Engineer: One arginine in a target loop meets a glutamate, a tyrosine and the backbone of the antibody's CDR-H3. The target is a CHAP domain-containing protein from Gammaproteobacteria, and the binder is an Fv.

Target: MDVSKFSQLLAKITRTTSTQKCARSIRVALQSSGAKIQQHPVAASDWGNTLQKLGFTKIMPQFDRPQKGDIYIIKATSKHSYGHIAGYSGSDWVSDFKQRTYDVYKDKKVTYEYYRLPN

Starting Fv: VH: EVQLVESGGGLVQPGGSLRLSCAASGFNFGDYDMNWVRQAPGKGLEWVSYIHRTGSDIYYADSVKGRFTISRDNAKNSLYLQMNSLRAEDTAVYYCARERSTTTGPVRGYDFEYWGQGTLVTVSS VL: DIVMTQSPLSLPVTPGEPASISCRSSQSLEDRFDYNQLDWYLQKPGQSPQLLIYLADDRASGVPDRFSGSGSGTDFTLKISRVEAEDVGVYYCMQSYNLYTFGQGTRLEIK

Here is the predicted structure of the unmutated complex.
């Protein structure tokens, strides 16, 4: 999987391109960058194993120093059953739209998972 | 302290062109999305244009699409609005506005936290 | 296109009395992250606009606590618990759900 191409494809997603399908947007960008994804969950919350199969390592959140191609997940809550997923383009966190910041939910009592490709 | 200073306003004939500048100081200009907002004399506020902090995303109000071009030079801490094919209805005070920082409070707002003093553009024969 | 409608458009108020301004949007401003993308601005006579309230109910820095915002979805309210002479001006709501649209403004005057 080409991290640079993944990051460049994320950078093309705009502030107003929202499709309300964050997992689909990340999947399409990953696949277009050479990721081989045979099966994947619908809910963003469940993508951890899929990312690890692609070679991502789960690490402690690095929101203060993100790197191109980093991916984070917000685990499902009772109000947001699908959770959330976004990738780092080098300048912005990007899901199905270009985000201002990583902590998108109003309720801050949520669980984050953070993933990085080694090397 | 945060300062935004617009300049370049003046009197111009219909069909003419004018370039507005907004000089920024007191903050890291390249970290902020910027907007132009205008106000016709005696009228309300109208959003004109947006530019992402890197310059990657640009949007315009329908009333100015194809005639106005927003740009920025982060090395010069400056925001610009090139206005072509000007019409009488473009007569307004033009404000530059800085969006909320993600580092100084709630991180999910798109509000205009700081505004300049404005510069008057008059389009008249 | 999102249409923002304010009422009243003119609001004469006796000093020390409360004031309330309504803002209604043509579609919900609540995003999928539970934020209402609605701001309030005040433009005092001869001045640039200044932010009062963002995200429907959060006060901007330096804004007195007599100003409060409320509402969700399509209906929003700005309240001033006790109007002071310095509160005179035009109040605008603005949606930031999809780009930006201002309401028509509400002129608050002391009577």
């Amino acid at each position: 999987m080409d991290v640079s191409k993944f990051s460049q494809l994320l950078a093309k997603i705009t502030r107003t391109t929202s499709t309300q399908k964050c997992a689909r947007s990340i999947r399409v960008a990953l696949q277009s960058s050479g990721a081989k994804i045979q099966q994947h969950p619908v809910a963003a919350s469940d993508w951890g194993n899929t990312l690890q199969k692609l070679g991502f390592t789960k690490i402690m959140p690095q929101f203060d120093r993100p790197q191109k191609g980093d991916i984070y997940i917000i685990k499902a809550t009772s109000k947001h059953s699908y959770g959330h997923i976004a990738g780092y383009s080098g300048s912005d966190w990007v899901s199905d739209f270009k985000q201002r910041t990583y902590d998108v939910y109003k309720d801050k009592k949520v669980t984050y998972e953070y993933y990085r490709l080694p090397n | 302290e945060v300062q935004l200073v617009e300049s370049g306003g003046g009197l111009v004939q219909p069909g003419g062109s004018l370039r507005l500048s907004c000089a920024a100081s007191g903050f890291n200009f390249g970290d902020y999305d910027m907007n132009w907002v205008r106000q016709a004399p005696g009228k309300g506020l109208e959003w004109v244009s947006y530019i992402h902090r890197t310059g990657s995303d640009i949007y315009y109000a329908d009333s100015v699409k194809g005639r106005f071009t927003i740009s920025r030079d982060n090395a010069k801490n400056s925001l610009y609005l090139q206005m072509n094919s000007l019409r009488a209805e473009d007569t307004a005070v033009y404000y530059c506005a800085r969006e909320r920082s993600t580092t100084t409070g709630p991180v999910r707002g798109y509000d205009f936290e700081y505004w300049g003093q404005g510069t008057l553009v008059t389009v008249s024969s | 296109d999102i249409v923002m409608t304010q009422s009243p458009l003119s609001l004469p108020v006796t000093p020390g009395e409360p004031a309330s301004i309504s803002c209604r949007s043509s579609q919900s401003l609540e995003d999928r992250f539970d934020y209402n993308q609605l701001d309030w601005y005040l433009q005092k006579p001869g001045q640039s606009p200044q932010l009062l309230i963002y995200l429907a109910d959060d006060r901007a820095s330096g804004v007195p606590d007599r100003f409060s915002g409320s509402g969700s979805g399509t209906d929003f309210t700005l309240k001033i618990s006790r109007v002071e002479a310095e509160d005179v001006g035009v109040y605008y709501c603005m949606q930031s759900y999809n780009l930006y649209t201002f309401g028509q403004g509400t002129r608050l005057e002391i009577k």

Which arginine is it?

Analyst: Target Arg100. Numbering runs sequentially along each chain, and residues without a VH or VL label are the target's. All structures and outcomes here are model predictions, untested by experiment.

Engineer: What does VH G105S do in CDR-H3?

Analyst: The predicted effect is positive, and it becomes the running best. The glycine has no stable contact, whereas the serine's backbone hydrogen-bonds to Thr101. Being less flexible, serine may help hold the loop there.

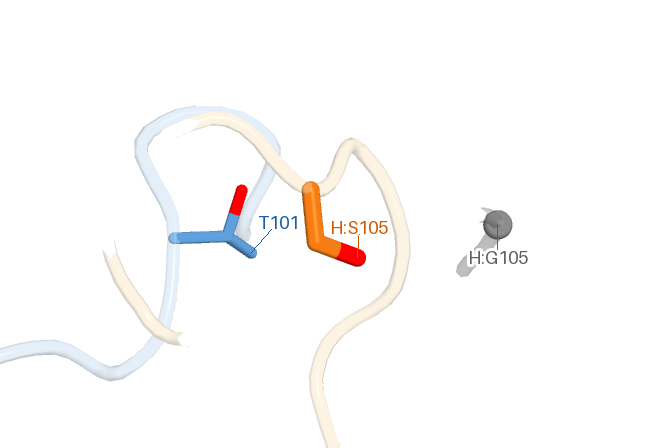
VH G105S beside target Thr101, with the old binder overlaid on the new pose: old side chain gray, new orange, target residues blue. The close-ups each come from a single predicted structure, whose polar contacts are dashed; the discussion ignores those that don't recur across predictions.

Engineer: And VH D57W, in CDR-H2?

Analyst: A large predicted loss. The aspartate hydrogen-bonds to the Arg15 backbone and forms a salt bridge with Lys98. With tryptophan, the model cannot place the antibody reliably, suggesting that a bulky, uncharged ring suits this spot poorly.

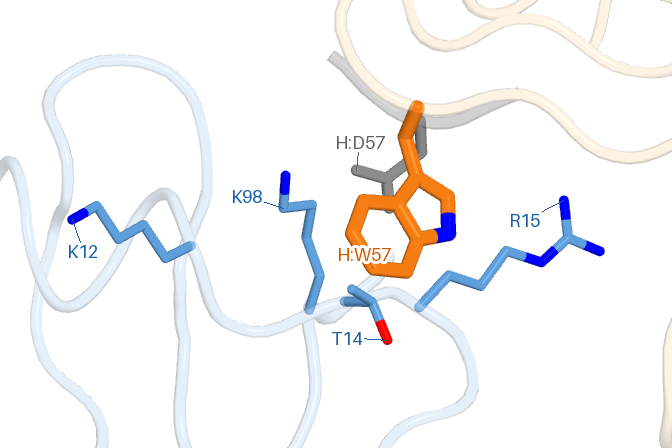
VH D57W overlaid on the earlier pose, near target Arg15 and Lys98.

Engineer: How does VH Y50E compare?

Analyst: It is inferior by the score. The tyrosine's packing on Arg15 becomes a salt bridge, but VH Asp57 and VH Glu99 lose their bonds to that arginine, and VH Tyr59 leaves Thr16. One new charge pair apparently unsettles several neighbors.

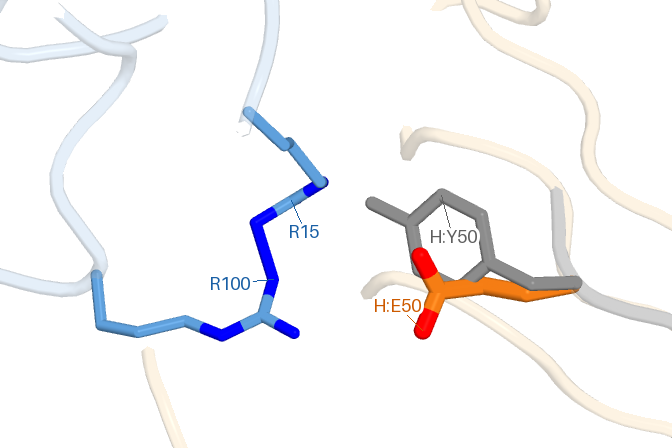
VH Y50E with target Arg15 and Arg100.

Engineer: What about VH Y110D/VL D34Y?

Analyst: The predicted effect is strongly negative. VH Tyr110 lies against Arg15 and Arg100, while VL Asp34 pairs with Lys79, hydrogen-bonds to His80 and touches Lys106. The variant has no dependable pose, and this trial cannot separate the two substitutions.

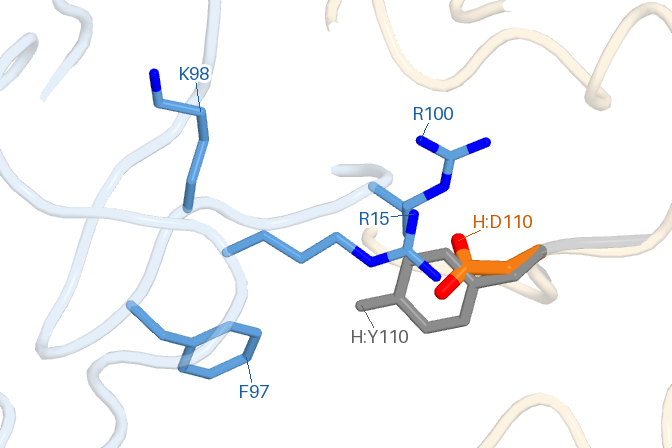
VH Y110D overlaid on the earlier pose, near target Arg15 and Arg100.

Engineer: Take VH T103A/VL Y35M.

Analyst: A predicted gain, and both substitutions join the running best. The VH threonine only grazes Ser91; the alanine makes a backbone hydrogen bond to Thr101, as VH Thr102 now does, and VH Thr104 reaches Asp64. The VL methionine keeps the tyrosine's packing on Lys106 but drops its hydrogen bonds to Tyr105 and Lys108. A better-seated CDR-H3 may outweigh that, though neither substitution appears alone.

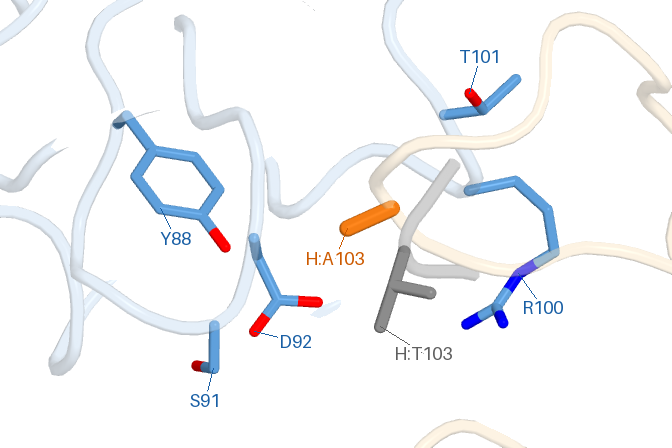
VH T103A near target Ser91, Arg100 and Thr101.

Engineer: Where does VH S101R/VL Y100F land?

Analyst: Below the running best, a predicted loss. The VH serine sits against Arg100, which the new arginine hardly reaches, perhaps through bulk or charge repulsion. The VL phenylalanine still packs on Arg15 but lacks the hydroxyl that hydrogen-bonded to it.

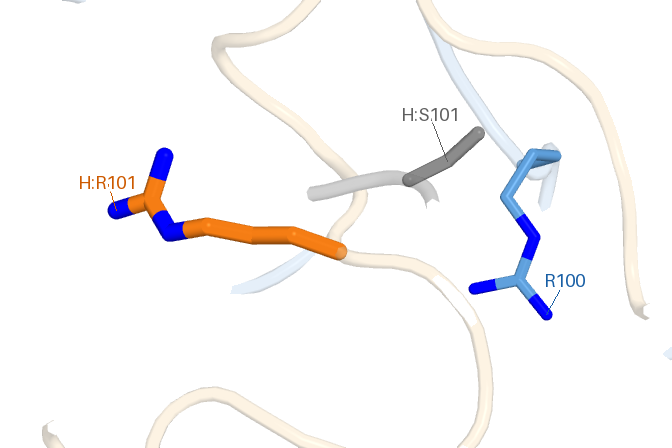
VH S101R beside target Arg100.

Engineer: And VH S101Y/R108N?

Analyst: The predicted effect is neutral, so neither is kept. The tyrosine also makes scant contact with Arg100. The asparagine packs on Thr101 and Val104, giving up the arginine's salt bridge to Asp103 but also its like-charge approach to Lys108. These changes may cancel.

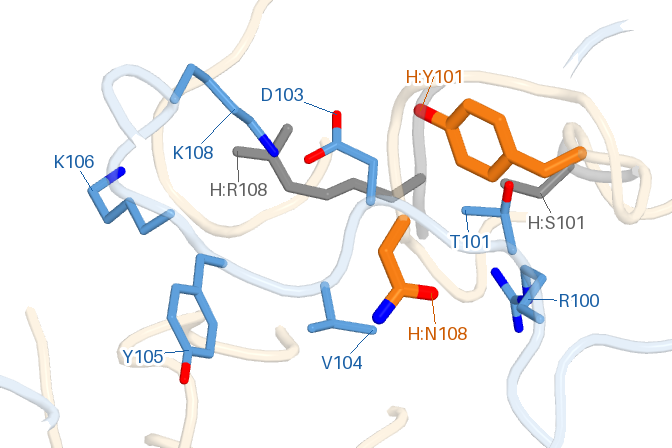
VH S101Y/R108N near target Arg100, Thr101, Asp103 and Lys108.

Engineer: What comes of VH Y110K/VL F33H?

Analyst: The pair is inferior by the score. The VH lysine keeps Arg100 but loses Arg15, and brings positive charge to an already basic patch. VL Phe33, in CDR-L1, nestles against His84, Phe97, Val104 and Tyr105; the more polar histidine loses His84 and the backbone hydrogen bond with Lys106. Either could be responsible.

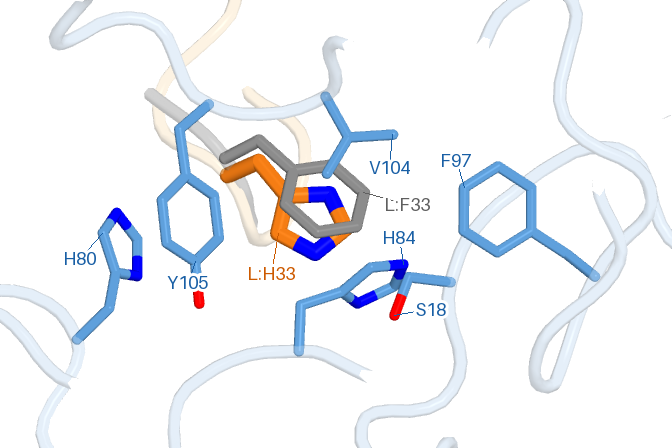
VL F33H among target His84, Phe97, Val104 and Tyr105.

Engineer: How about VH D33Q/VL D34N?

Analyst: The predicted effect is negative. Each amide replaces an acid and loses a salt bridge, to Arg100 from VH and to Lys79 from VL, although the asparagine keeps the His80 hydrogen bond. Their separate costs are unknown.

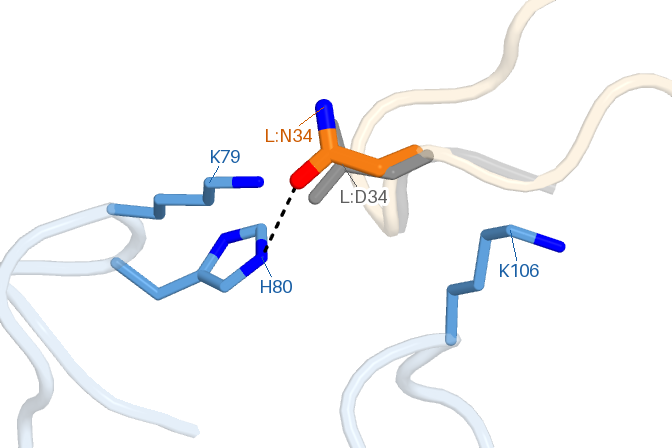
VL D34N with target Lys79 and His80.

Engineer: What happens with VH R53Y/VL L99R?

Analyst: That gives a predicted loss. The VH arginine pairs with Asp92, despite lying close to Arg100; tyrosine instead packs on Ser91 and bonds to its backbone. The VL leucine only brushes Arg15, and its replacement finds no lasting partner. The missing salt bridge is a plausible cause, but VH Ser56 also lets go of Lys98.

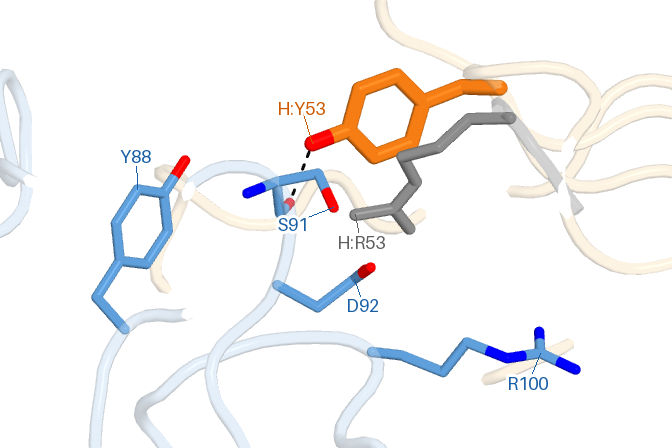
VH R53Y near target Ser91, Asp92 and Arg100.

Engineer: And VH Y59Q/VL D34S?

Analyst: Far inferior by the score. The VH tyrosine covers Arg15 and Thr16 and hydrogen-bonds to the latter, while glutamine holds neither. The short VL serine loses Lys79 and scarcely meets His80. Two separate parts of the interface loosen together.

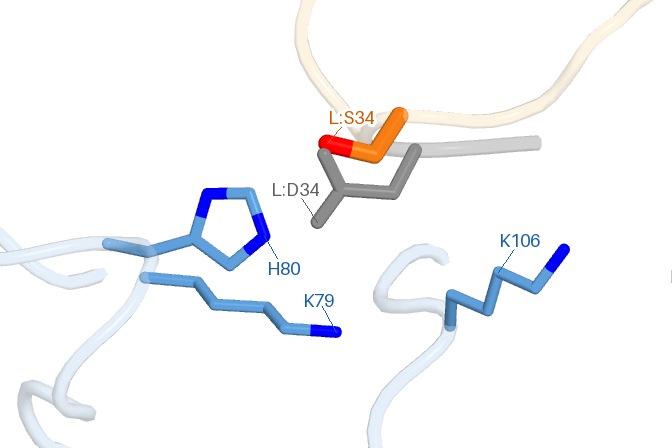
VL D34S near target Lys79, His80 and Lys106.

Engineer: What does VH V107G/R108N give?

Analyst: A predicted gain, making it the running best. The valine only skims Thr101, whereas glycine's backbone hydrogen-bonds to Asp103. The asparagine packs on Thr101, again shedding both the Asp103 salt bridge and the clash of charge with Lys108. Glycine may let the loop approach more closely, but the credit belongs to the pair.

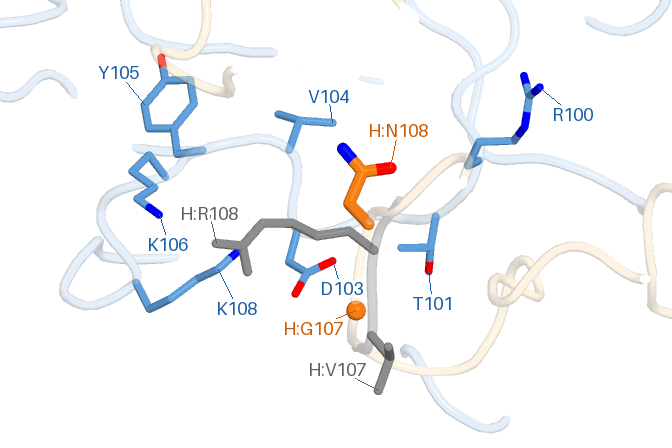
VH V107G/R108N near target Thr101, Asp103 and Lys108.

Engineer: What about VL D34Y alone?

Analyst: It is about level by the score and is not kept. The aspartate's salt bridge to Lys79 and hydrogen bond to His80 give way to ring packing on both, which seems to compensate. That points toward VH Y110D in the earlier paired loss, although the surrounding design has since changed.

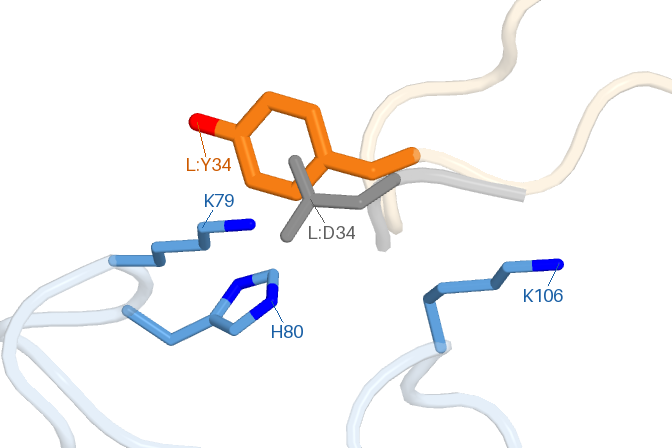
VL D34Y with target Lys79 and His80.

Engineer: And VL F33T?

Analyst: The predicted effect is sharply negative. Threonine touches Val104 and Tyr105 and bonds to the Val104 backbone, but loses the phenylalanine's contacts with His84, Phe97 and Lys106. It is probably too small to fill this largely aromatic patch.

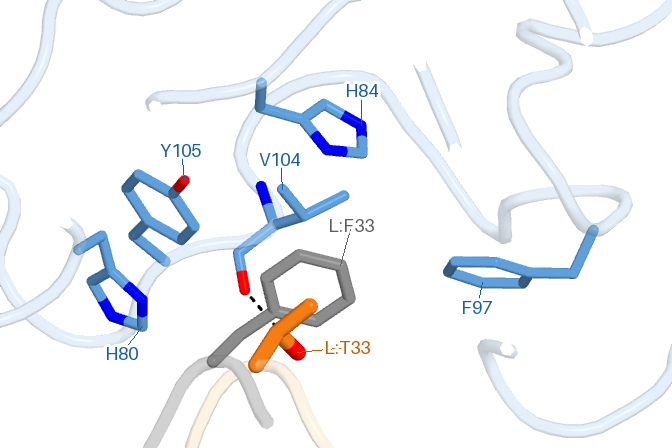
VL F33T among target His84, Phe97, Val104 and Tyr105.

Engineer: How does VH H52N fare?

Analyst: It brings a large predicted loss. The histidine hydrogen-bonds to Asp92 and packs against both it and Lys98; with asparagine, no trustworthy pose emerges. An amide can hydrogen-bond too, so the ring's shape or reach may be what matters.

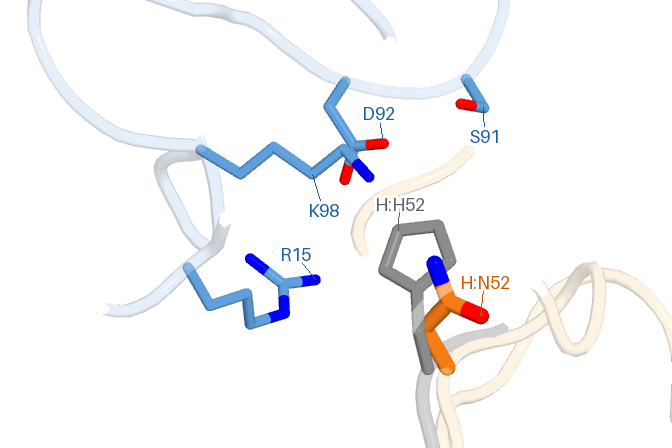
VH H52N overlaid on the earlier pose, near target Asp92 and Lys98.

Engineer: And VH A103P/VL R32S?

Analyst: This variant is inferior by the score. The VH proline retains the alanine's backbone bonds to Trp93 and Thr101. The VL serine keeps Gln20 but loses the arginine's salt bridge to Asp96 and hydrogen bond to Ser18. That looks the likelier cause, though proline could also strain its loop.

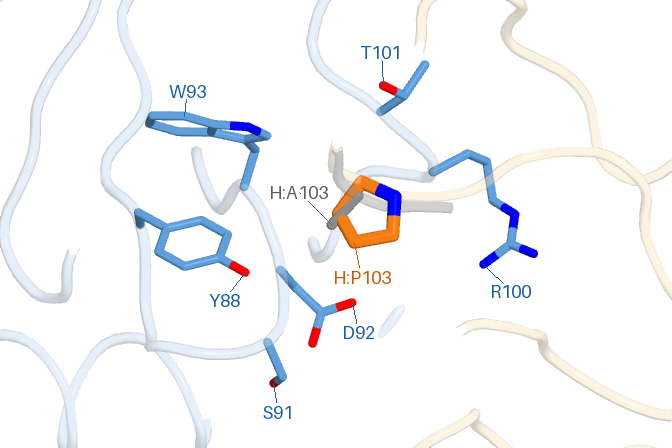
VH A103P near target Trp93 and Thr101.

Engineer: Which design is best overall?

Analyst: The one carrying VH T103A/G105S/V107G/R108N and VL Y35M. It is far superior to the start by the score, with a confidently predicted interface.

Final Fv: VH: EVQLVESGGGLVQPGGSLRLSCAASGFNFGDYDMNWVRQAPGKGLEWVSYIHRTGSDIYYADSVKGRFTISRDNAKNSLYLQMNSLRAEDTAVYYCARERSTATSPGNGYDFEYWGQGTLVTVSS VL: DIVMTQSPLSLPVTPGEPASISCRSSQSLEDRFDMNQLDWYLQKPGQSPQLLIYLADDRASGVPDRFSGSGSGTDFTLKISRVEAEDVGVYYCMQSYNLYTFGQGTRLEIK

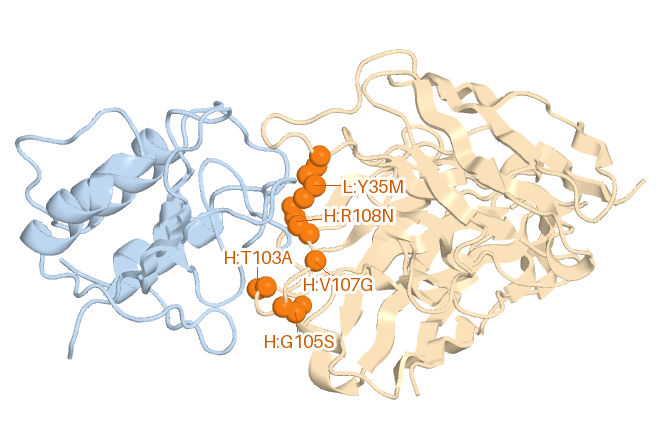
The final complex, with the target pale blue, the binder pale orange and the changed side chains as orange spheres.

Engineer: So what does this target want from a binder?

Analyst: The predictions favor small residues in CDR-H3, as at VH Ala103, Ser105 and Gly107, whose backbone bonds to target Trp93, Thr101 and Asp103. The clearest side-chain preferences are an aromatic VL Phe33 against His84, Phe97, Val104 and Tyr105, a VH His52 ring at Asp92, and a compact acid, VH Asp57, at Lys98.

With less certainty, since much of the evidence is paired, they favor tyrosines at VH 50, 59 and 110 around Arg15, Thr16 and Arg100, an acid at VH 33 facing Arg100, and arginines at VH 53 and VL 32 facing Asp92 and Asp96. VL 34 accepts aspartate or tyrosine. They argue against shrinking the key rings, putting tryptophan at VH 57, or swapping tyrosine packing for charge merely because the target offers an arginine.